Designing a nanobody against a Burkholderiaceae PIN domain protein

The target is a PIN domain-containing protein from Burkholderiaceae, and the sequence used here may be one domain of it. The site of interest is formed mostly by helices and their adjoining loops, with a mixture of charged, polar and hydrophobic side chains.

Target sequence: MVVFDAGVLISLLTPRKTELHKRERLDFLVRTLRQARTKILIPTPALSELLVHAPDLADEFSRSSGFEVVPFDQRAAIECSLSIRTALSTGNKKGKQNAAWSKVKFDHQIVAIARSRLATCIYSDDTGLRNFARSIGLHAISTDELPEDPSRAQGQLDLDEQRS

The binder is a nanobody of 120 residues, which starts as: ELQLVESGGGLVQAGGSLTVSCAASGDISRFNYMGWSRQAPGKERELVAEIYYYGTTRYADTVKGRFTISRDNAKNTLYLQMNSLKPEDTAMYYCAARSILLDDDEGIHWGQGTQVTVSG

Folding the sequences together gives this model.
């Protein structure tokens, strides 16, 4: 099982024009994961952020066989509390700014869900989230680290493939 | 199951305009991108334009500035407005859509096509 954060979901599903290269790499990743029968987990905190940008997607994930929406449940909340306590005992003693804590808490929720479901990897373009995930032994990969689809390199349109 | 049906093709003189439409039998809000491809006699199919769910568009260089893709999710319809048509634009035009969650094998749904013929 792997986890997609909100930024990766937005780049995959509702890309801006400047994100079309990210979308093509993510599309190739999703096809690869499907062939490997690897489920893509969507944490409910990441889903809520996606739906701010793309509200009409609210019903799309409930029937997917390749994507699974995963709640921030009690098990994840316990995992999250432990990781936040550790960050407070080591990070706040070094004078980190309070404005970062709302984002840090959000990142801890995403990672706690990933751990509670035994996910092997988190895909994210957020450097802070990747650094935190790596610090607790989770693989974390950015879209820049993903291979391009050889058949779609050099800016081919997504609907360019003409044969099954 | 989604079905895509193109319409609005026909014969038009060079420099003219034409709009082709693609009607979907299902809710197109379930597709993260849709587009138009075309195939001229004796040539390979080429992508013309695509549009993502929230409005990002991309065009082939050969049609940039002349063609406009749009979608109306309330009407479950995709459009291609073609202006300043050239004889080289003569082709069968195909509507396509890809599943938003990539749940289908390959994920691409194709219509039957509509013929556009540019004379003169």
């Amino acid at each position: 099982m792997v986890v997609f954060d909100a930024g990766v979901l937005i780049s995959l599903l509702t890309p801006r024009k400047t994100e079309l290269h990210k979308r093509e790499r993510l599309d190739f990743l999703v096809r690869t994961l499907r062939q490997a029968r690897t489920k893509i987990l969507i944490p409910t905190p990441a889903l809520s952020e996606l739906l701010v940008h793309a509200p009409d997607l609210a019903d799309e994930f409930s029937r997917s066989s390749g994507f699974e929406v995963v709640p921030f449940d009690q098990r994840a909340a316990i995992e999250c509390s432990l990781s936040i306590r550790t960050a407070l005992s080591t990070g706040n003693k070094k004078g980190k700014q309070n404005a970062a804590w709302s984002k840090v808490k959000f990142d801890h929720q995403i990672v706690a869900i990933a751990r509670s479901r035994l996910a092997t990897c988190i895909y994210s373009d957020d450097t802070g989230l990747r650094n935190f995930a790596r610090s607790i032994g989770l693989h974390a990969i950015s879209t820049d680290e993903l291979p391009e689809d050889p058949s779609r390199a050099q800016g081919q349109l997504d609907l360019d493939e003409q044969r099954s | 199951e989604l079905q895509l049906v193109e319409s609005g093709g026909g014969l038009v003189q060079a420099g003219g305009s034409l709009t082709v439409s693609c009607a979907a039998s299902g809710d197109i809000s379930r597709f993260n991108y849709m587009g138009w491809s075309r195939q001229a006699p004796g040539k390979e199919r080429e992508l013309v334009a695509e549009i993502y769910y929230y409005g990002t568009t991309r065009y082939a260089d050969t049609v940039k500035g002349r063609f406009t893709i749009s979608r109306d999710n309330a009407k479950n319809t995709l459009y291609l407005q073609m202006n300043s048509l050239k004889p080289e634009d003569t082709a069968m035009y195909y509507c396509a859509a890809r599943s938003i969650l990539l749940d289908d094998d390959e994920g691409i749904h194709w219509g039957q096509g509509t013929q556009v013929t540019v004379s003169g």

Residues are numbered sequentially along each chain, not by an antibody scheme. All structures and binding outcomes here are computed estimates, and none has been measured. Each round makes one replacement in the working design, the best nanobody so far.

What happens when L101E puts an acid in place of a leucine in the binder's CDR3 loop? The variant is predicted to bind more weakly than the starting design. Neither can be placed reliably on the target, so contacts cannot explain the difference. L101 stays.

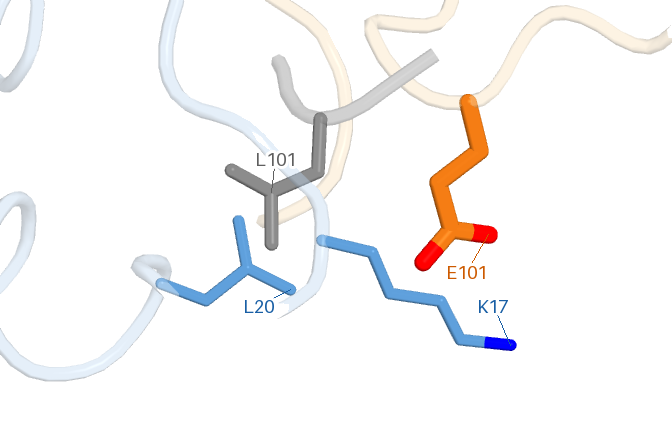
L101E is shown near target K17 and L20, with the old binder laid onto the new pose, the old side chain gray, the new one orange and target residues blue. Throughout, dashed lines are the polar contacts of just the one model drawn; the text counts only contacts that most of the models share.

How does glutamate fare in CDR2, with T56E? Predicted binding is again weaker. A small neutral side chain becomes a longer, charged one, but with both placements uncertain, the cause is unknown. The starting sequence remains the working design.

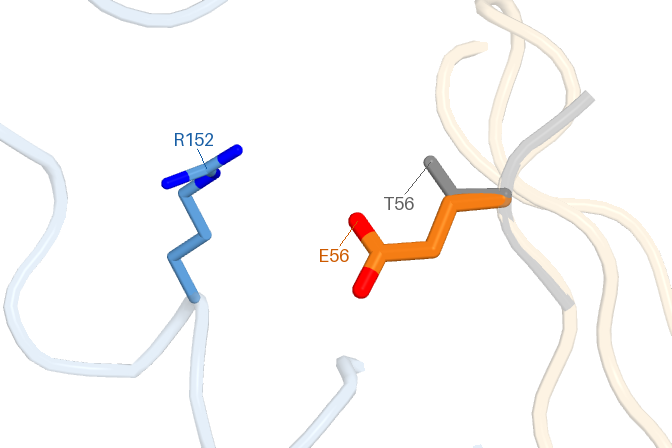
T56E is shown near target R152, with the old binder laid onto the new pose.

What does a larger aromatic ring do in CDR1, with Y33W? This nanobody is predicted to bind more tightly, and it now takes a defined position on the target. W33 itself makes no consistent contact there, so its effect may be indirect, perhaps through the shape of the neighboring loops. Y33W is carried forward.

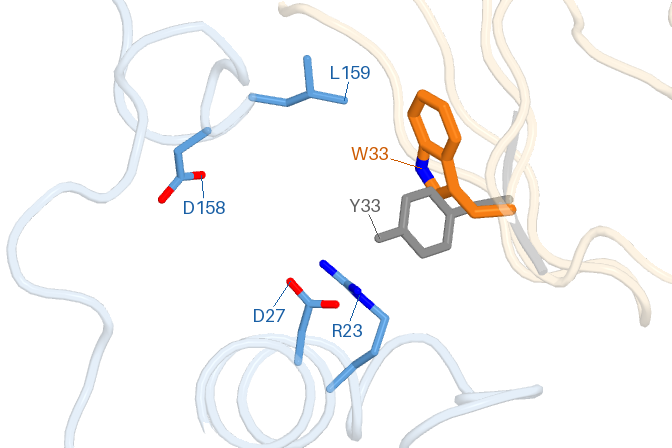
Y33W is shown with target R23, D27, D158 and L159.

What follows from T56I, which makes the CDR2 threonine fully hydrophobic? The variant is predicted to bind far more weakly. In the working design, binder T56 hydrogen bonds to the backbone of target P15 and rests against target R16, K17 and L20. Isoleucine is larger and has no hydroxyl for that bond, which may be why the nanobody loses its defined position. T56 is retained.

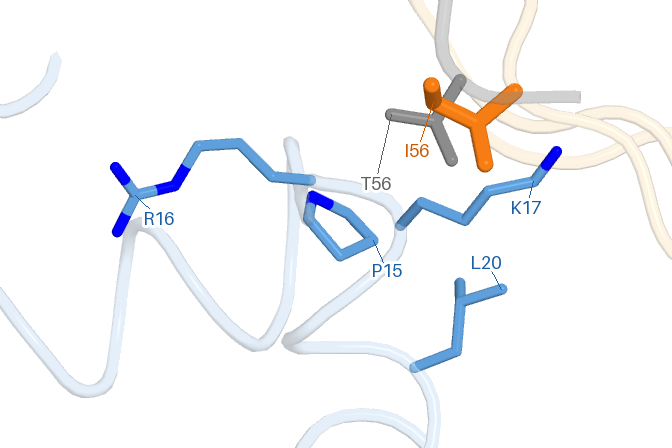
T56I is shown with target P15, R16, K17 and L20.

And what of T56V, which nearly matches threonine in size and shape? Binding is predicted to be weaker than for the working design, and the placement is again uncertain. Valine essentially exchanges the hydroxyl for a methyl group, so the missing bond to target P15 is a likely cause. The replacement is dropped.

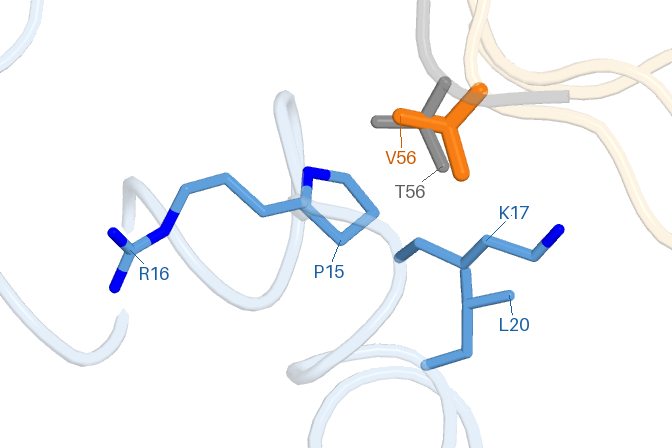
T56V is shown beside target P15, R16, K17 and L20.

What happens when Y54N trades a ring in CDR2 for a small amide? The nanobody is predicted to bind more tightly. Binder Y54 lies against target T14 and A54. N54 still touches T14, while its backbone hydrogen bonds to that residue and its side chain bonds to the backbone of target T14 and P15. A short amide seems well suited to the exposed peptide groups of this loop.

The nanobody also shifts. Its S29 meets target D56, and its Y53 settles against target A54 and hydrogen bonds to the backbone of D56. Binder R98 moves away from the like charge of target R31. These changes may share in the gain, and Y54N joins Y33W in the working design.

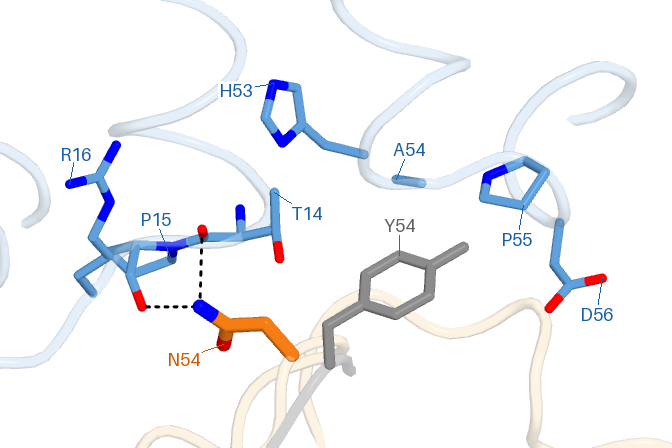
Y54N is shown with target T14, P15, R16, H53, A54, P55 and D56.

With N54 nearby, how does T56L fare? It is predicted to bind much more weakly, and no reliable placement emerges. Binder T56 still bonds to the backbone of target P15 in the working design, and it touches target K17 and L20. Leucine could in principle suit a hydrophobic neighbor like L20, but apparently cannot make up for threonine's hydroxyl and compact fit. T56 stays.

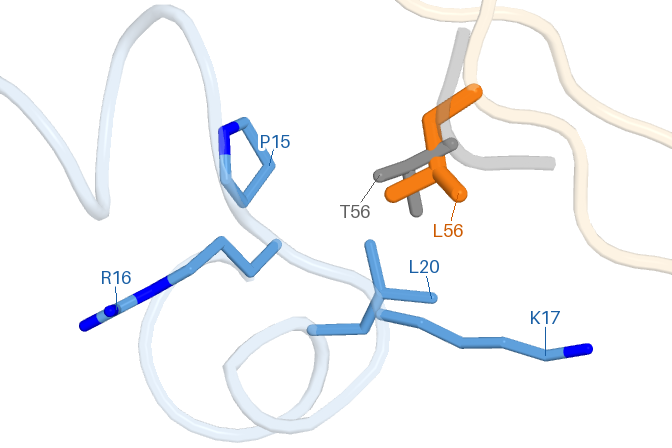
T56L is shown with target P15, R16, K17 and L20.

What does asparagine do in CDR1, with R30N? Predicted binding becomes far weaker. Binder R30 lies against target E60, whereas the variant has no well-defined position. A long, positive side chain plausibly suits this acidic part of the target, and asparagine has neither the reach nor the charge. The working design keeps R30.

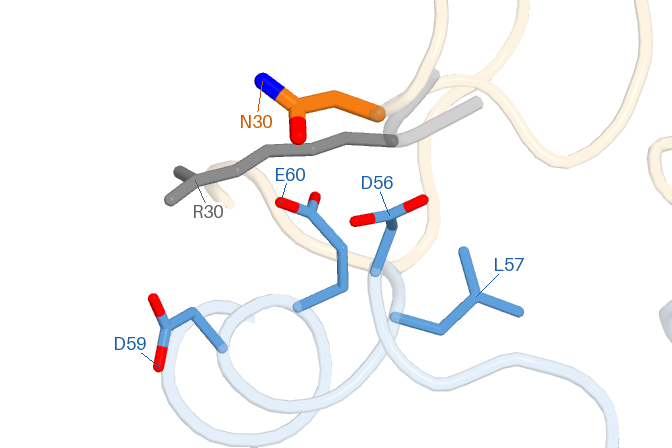
R30N is shown with target D56, L57, D59 and E60, with the variant laid onto the earlier design's pose.

What if T56W brings a broad aromatic surface to CDR2? The result is a nanobody predicted to bind far more weakly, with no settled placement. Tryptophan is probably too bulky for the space beside target K17 and L20, and is unlikely to reproduce threonine's bond to the target's P15 backbone. It is not kept.

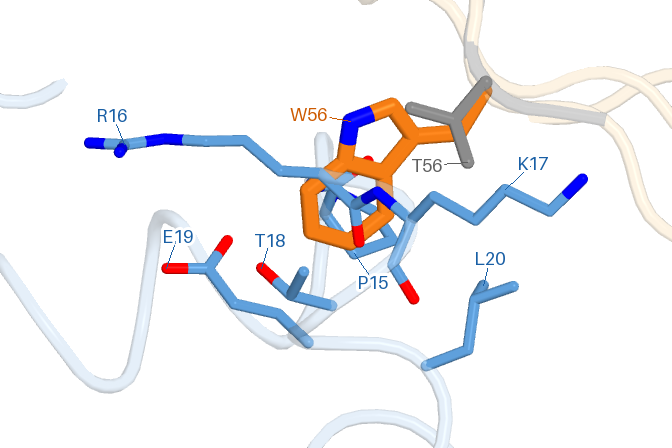
T56W is shown with target P15 through L20, with the variant laid onto the earlier design's pose.

How about T56D, which keeps the side chain small and polar? This variant is also predicted to bind much more weakly, and cannot be placed with confidence. An acid might seem a good partner for target K17. However, a backbone carbonyl like that of target P15 needs a hydrogen bond donor, and charged aspartate can only accept. Polarity alone appears insufficient, and T56 remains.

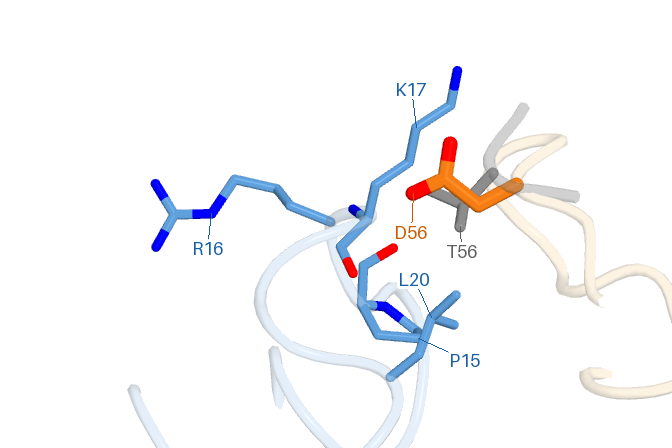
T56D is shown with target P15, R16, K17 and L20.

What changes when R58K exchanges one positive residue for another in CDR2? The nanobody is predicted to bind more weakly. Binder R58 forms a salt bridge with target E24 and lies against target L20 and L157, although it is also near the positive target R152. Lysine keeps the salt bridge and avoids R152, but loses both leucine contacts. Elsewhere, binder S29 leaves target D56, and binder R98 moves away from target R34. Arginine's packing therefore seems to matter alongside its charge, and R58 is kept.

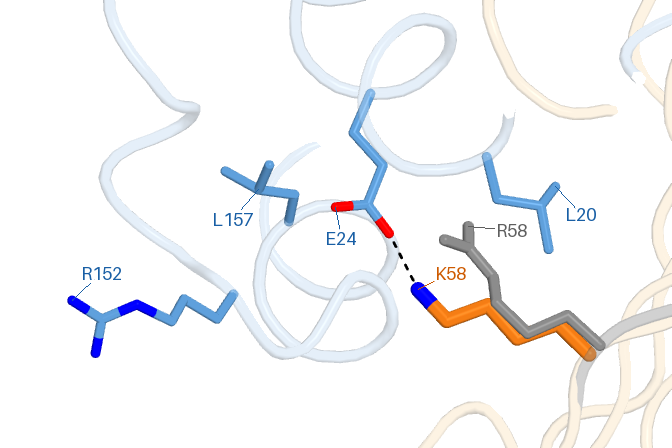
R58K is shown with target L20, E24, R152 and L157.

What about R58W, which puts a large neutral ring at that position? Binding is predicted to be far weaker, and the placement becomes uncertain. Tryptophan offers hydrophobic surface but cannot form the salt bridge with target E24. Together with the lysine round, this suggests that the position needs both a positive charge and arginine's long shape. The working design is unchanged.

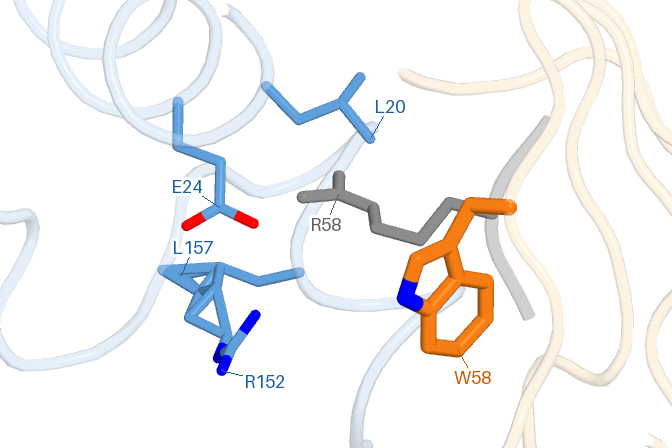
R58W is shown with target L20, E24, R152 and L157.

How does T56V behave now that the working design contains N54? Once more, it is predicted to bind more weakly. This time the variant has a defined position, in which V56 touches target R16, K17 and L20 but lacks the hydrogen bond to P15. Binder S29 and L101 lose their contacts with target D56 and E60, respectively. Like charges also rearrange, as binder E50 approaches target E24 and binder R98 moves from target R34 toward R31. Since the local packing survives, the hydroxyl again looks important, and T56 stays.

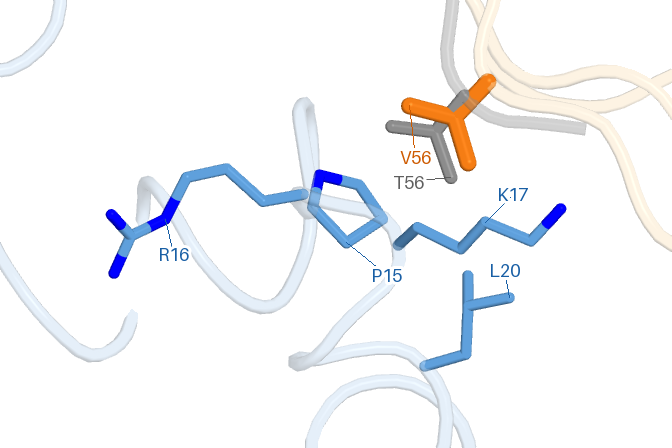
T56V in the N54 design is shown with target P15, R16, K17 and L20.

What happens when N54F places a phenyl ring in CDR2? This variant is predicted to bind far more weakly, and its position on the target becomes unclear. Binder N54 touches target T14 and hydrogen bonds with both T14 and P15. Phenylalanine's side chain cannot make such bonds. Since tyrosine also fares worse here than asparagine, the target loop seems to prefer a compact amide to a ring. N54 is retained.

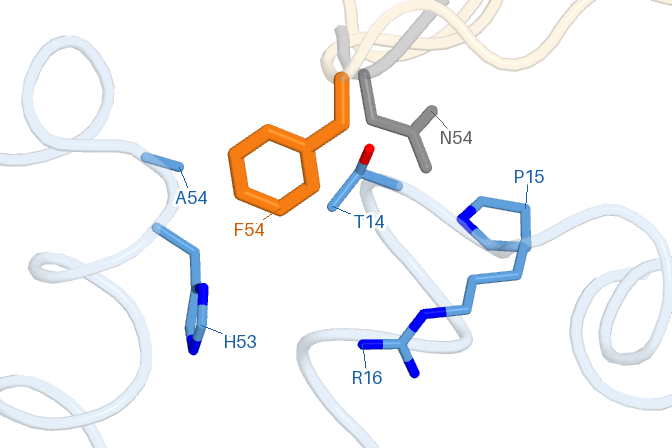
N54F is shown with target T14, P15, R16, H53 and A54.

What comes of shortening a hydrophobic side chain in CDR3, with L102V? The nanobody is predicted to bind far more tightly. Binder L102 touches target R63, while V102 touches both R63 and E60 as the nanobody shifts. Binder S99 gains a hydrogen bond to target E60. The backbone of binder L101 gives up a bond to target S64 and pairs with the backbone of S65. Binder D103 loses its bond to target S65 and uses its own backbone to bond to target R34. The smaller side chain may let the whole loop seat more closely, and L102V is carried forward.

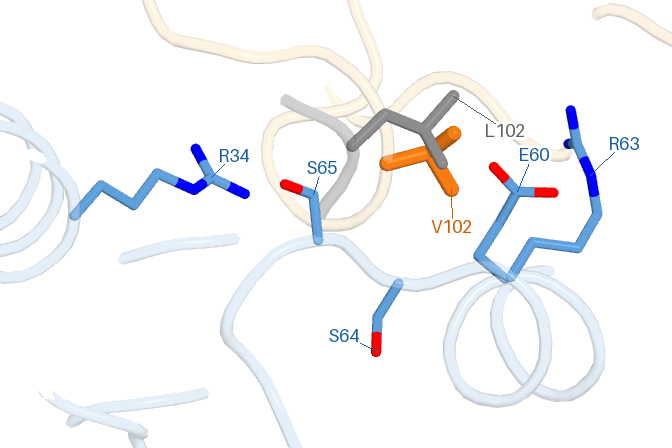
L102V is shown with target R34, E60, R63, S64 and S65.

The best design overall carries Y33W, Y54N and L102V. Its interface is modelled with confidence, and it is predicted to bind far more tightly than the starting nanobody.

Final sequence: ELQLVESGGGLVQAGGSLTVSCAASGDISRFNWMGWSRQAPGKERELVAEIYYNGTTRYADTVKGRFTISRDNAKNTLYLQMNSLKPEDTAMYYCAARSILVDDDEGIHWGQGTQVTVSG

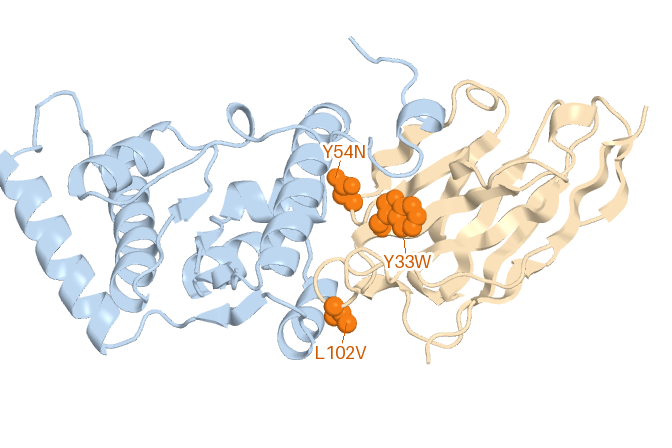
The whole final complex is shown with the target pale blue, the binder pale orange and the side chains of W33, N54 and V102 as orange spheres.

What, then, does this target want from a binder? In CDR2, the predictions favor small hydrogen bond donors, N54 and T56, facing the backbone of target T14 and P15. They also favor arginine at 58, which pairs with target E24 while lying against nearby leucines. In CDR1, they favor the long, positive R30, which forms a salt bridge with target E60 in the final model, and tryptophan at 33, whose benefit the contacts do not explain.

In CDR3, the compact V102 is preferred beside target E60 and R63. Its neighbors supply hydrophobic packing in the final model, with binder I100 against target L12 and V30, and binder L101 against target L13, F61 and F67. The predictions argue against aromatic rings at binder position 54, hydrophobic or acidic replacements at 56, lysine or tryptophan at 58, asparagine at 30 and glutamate at 101.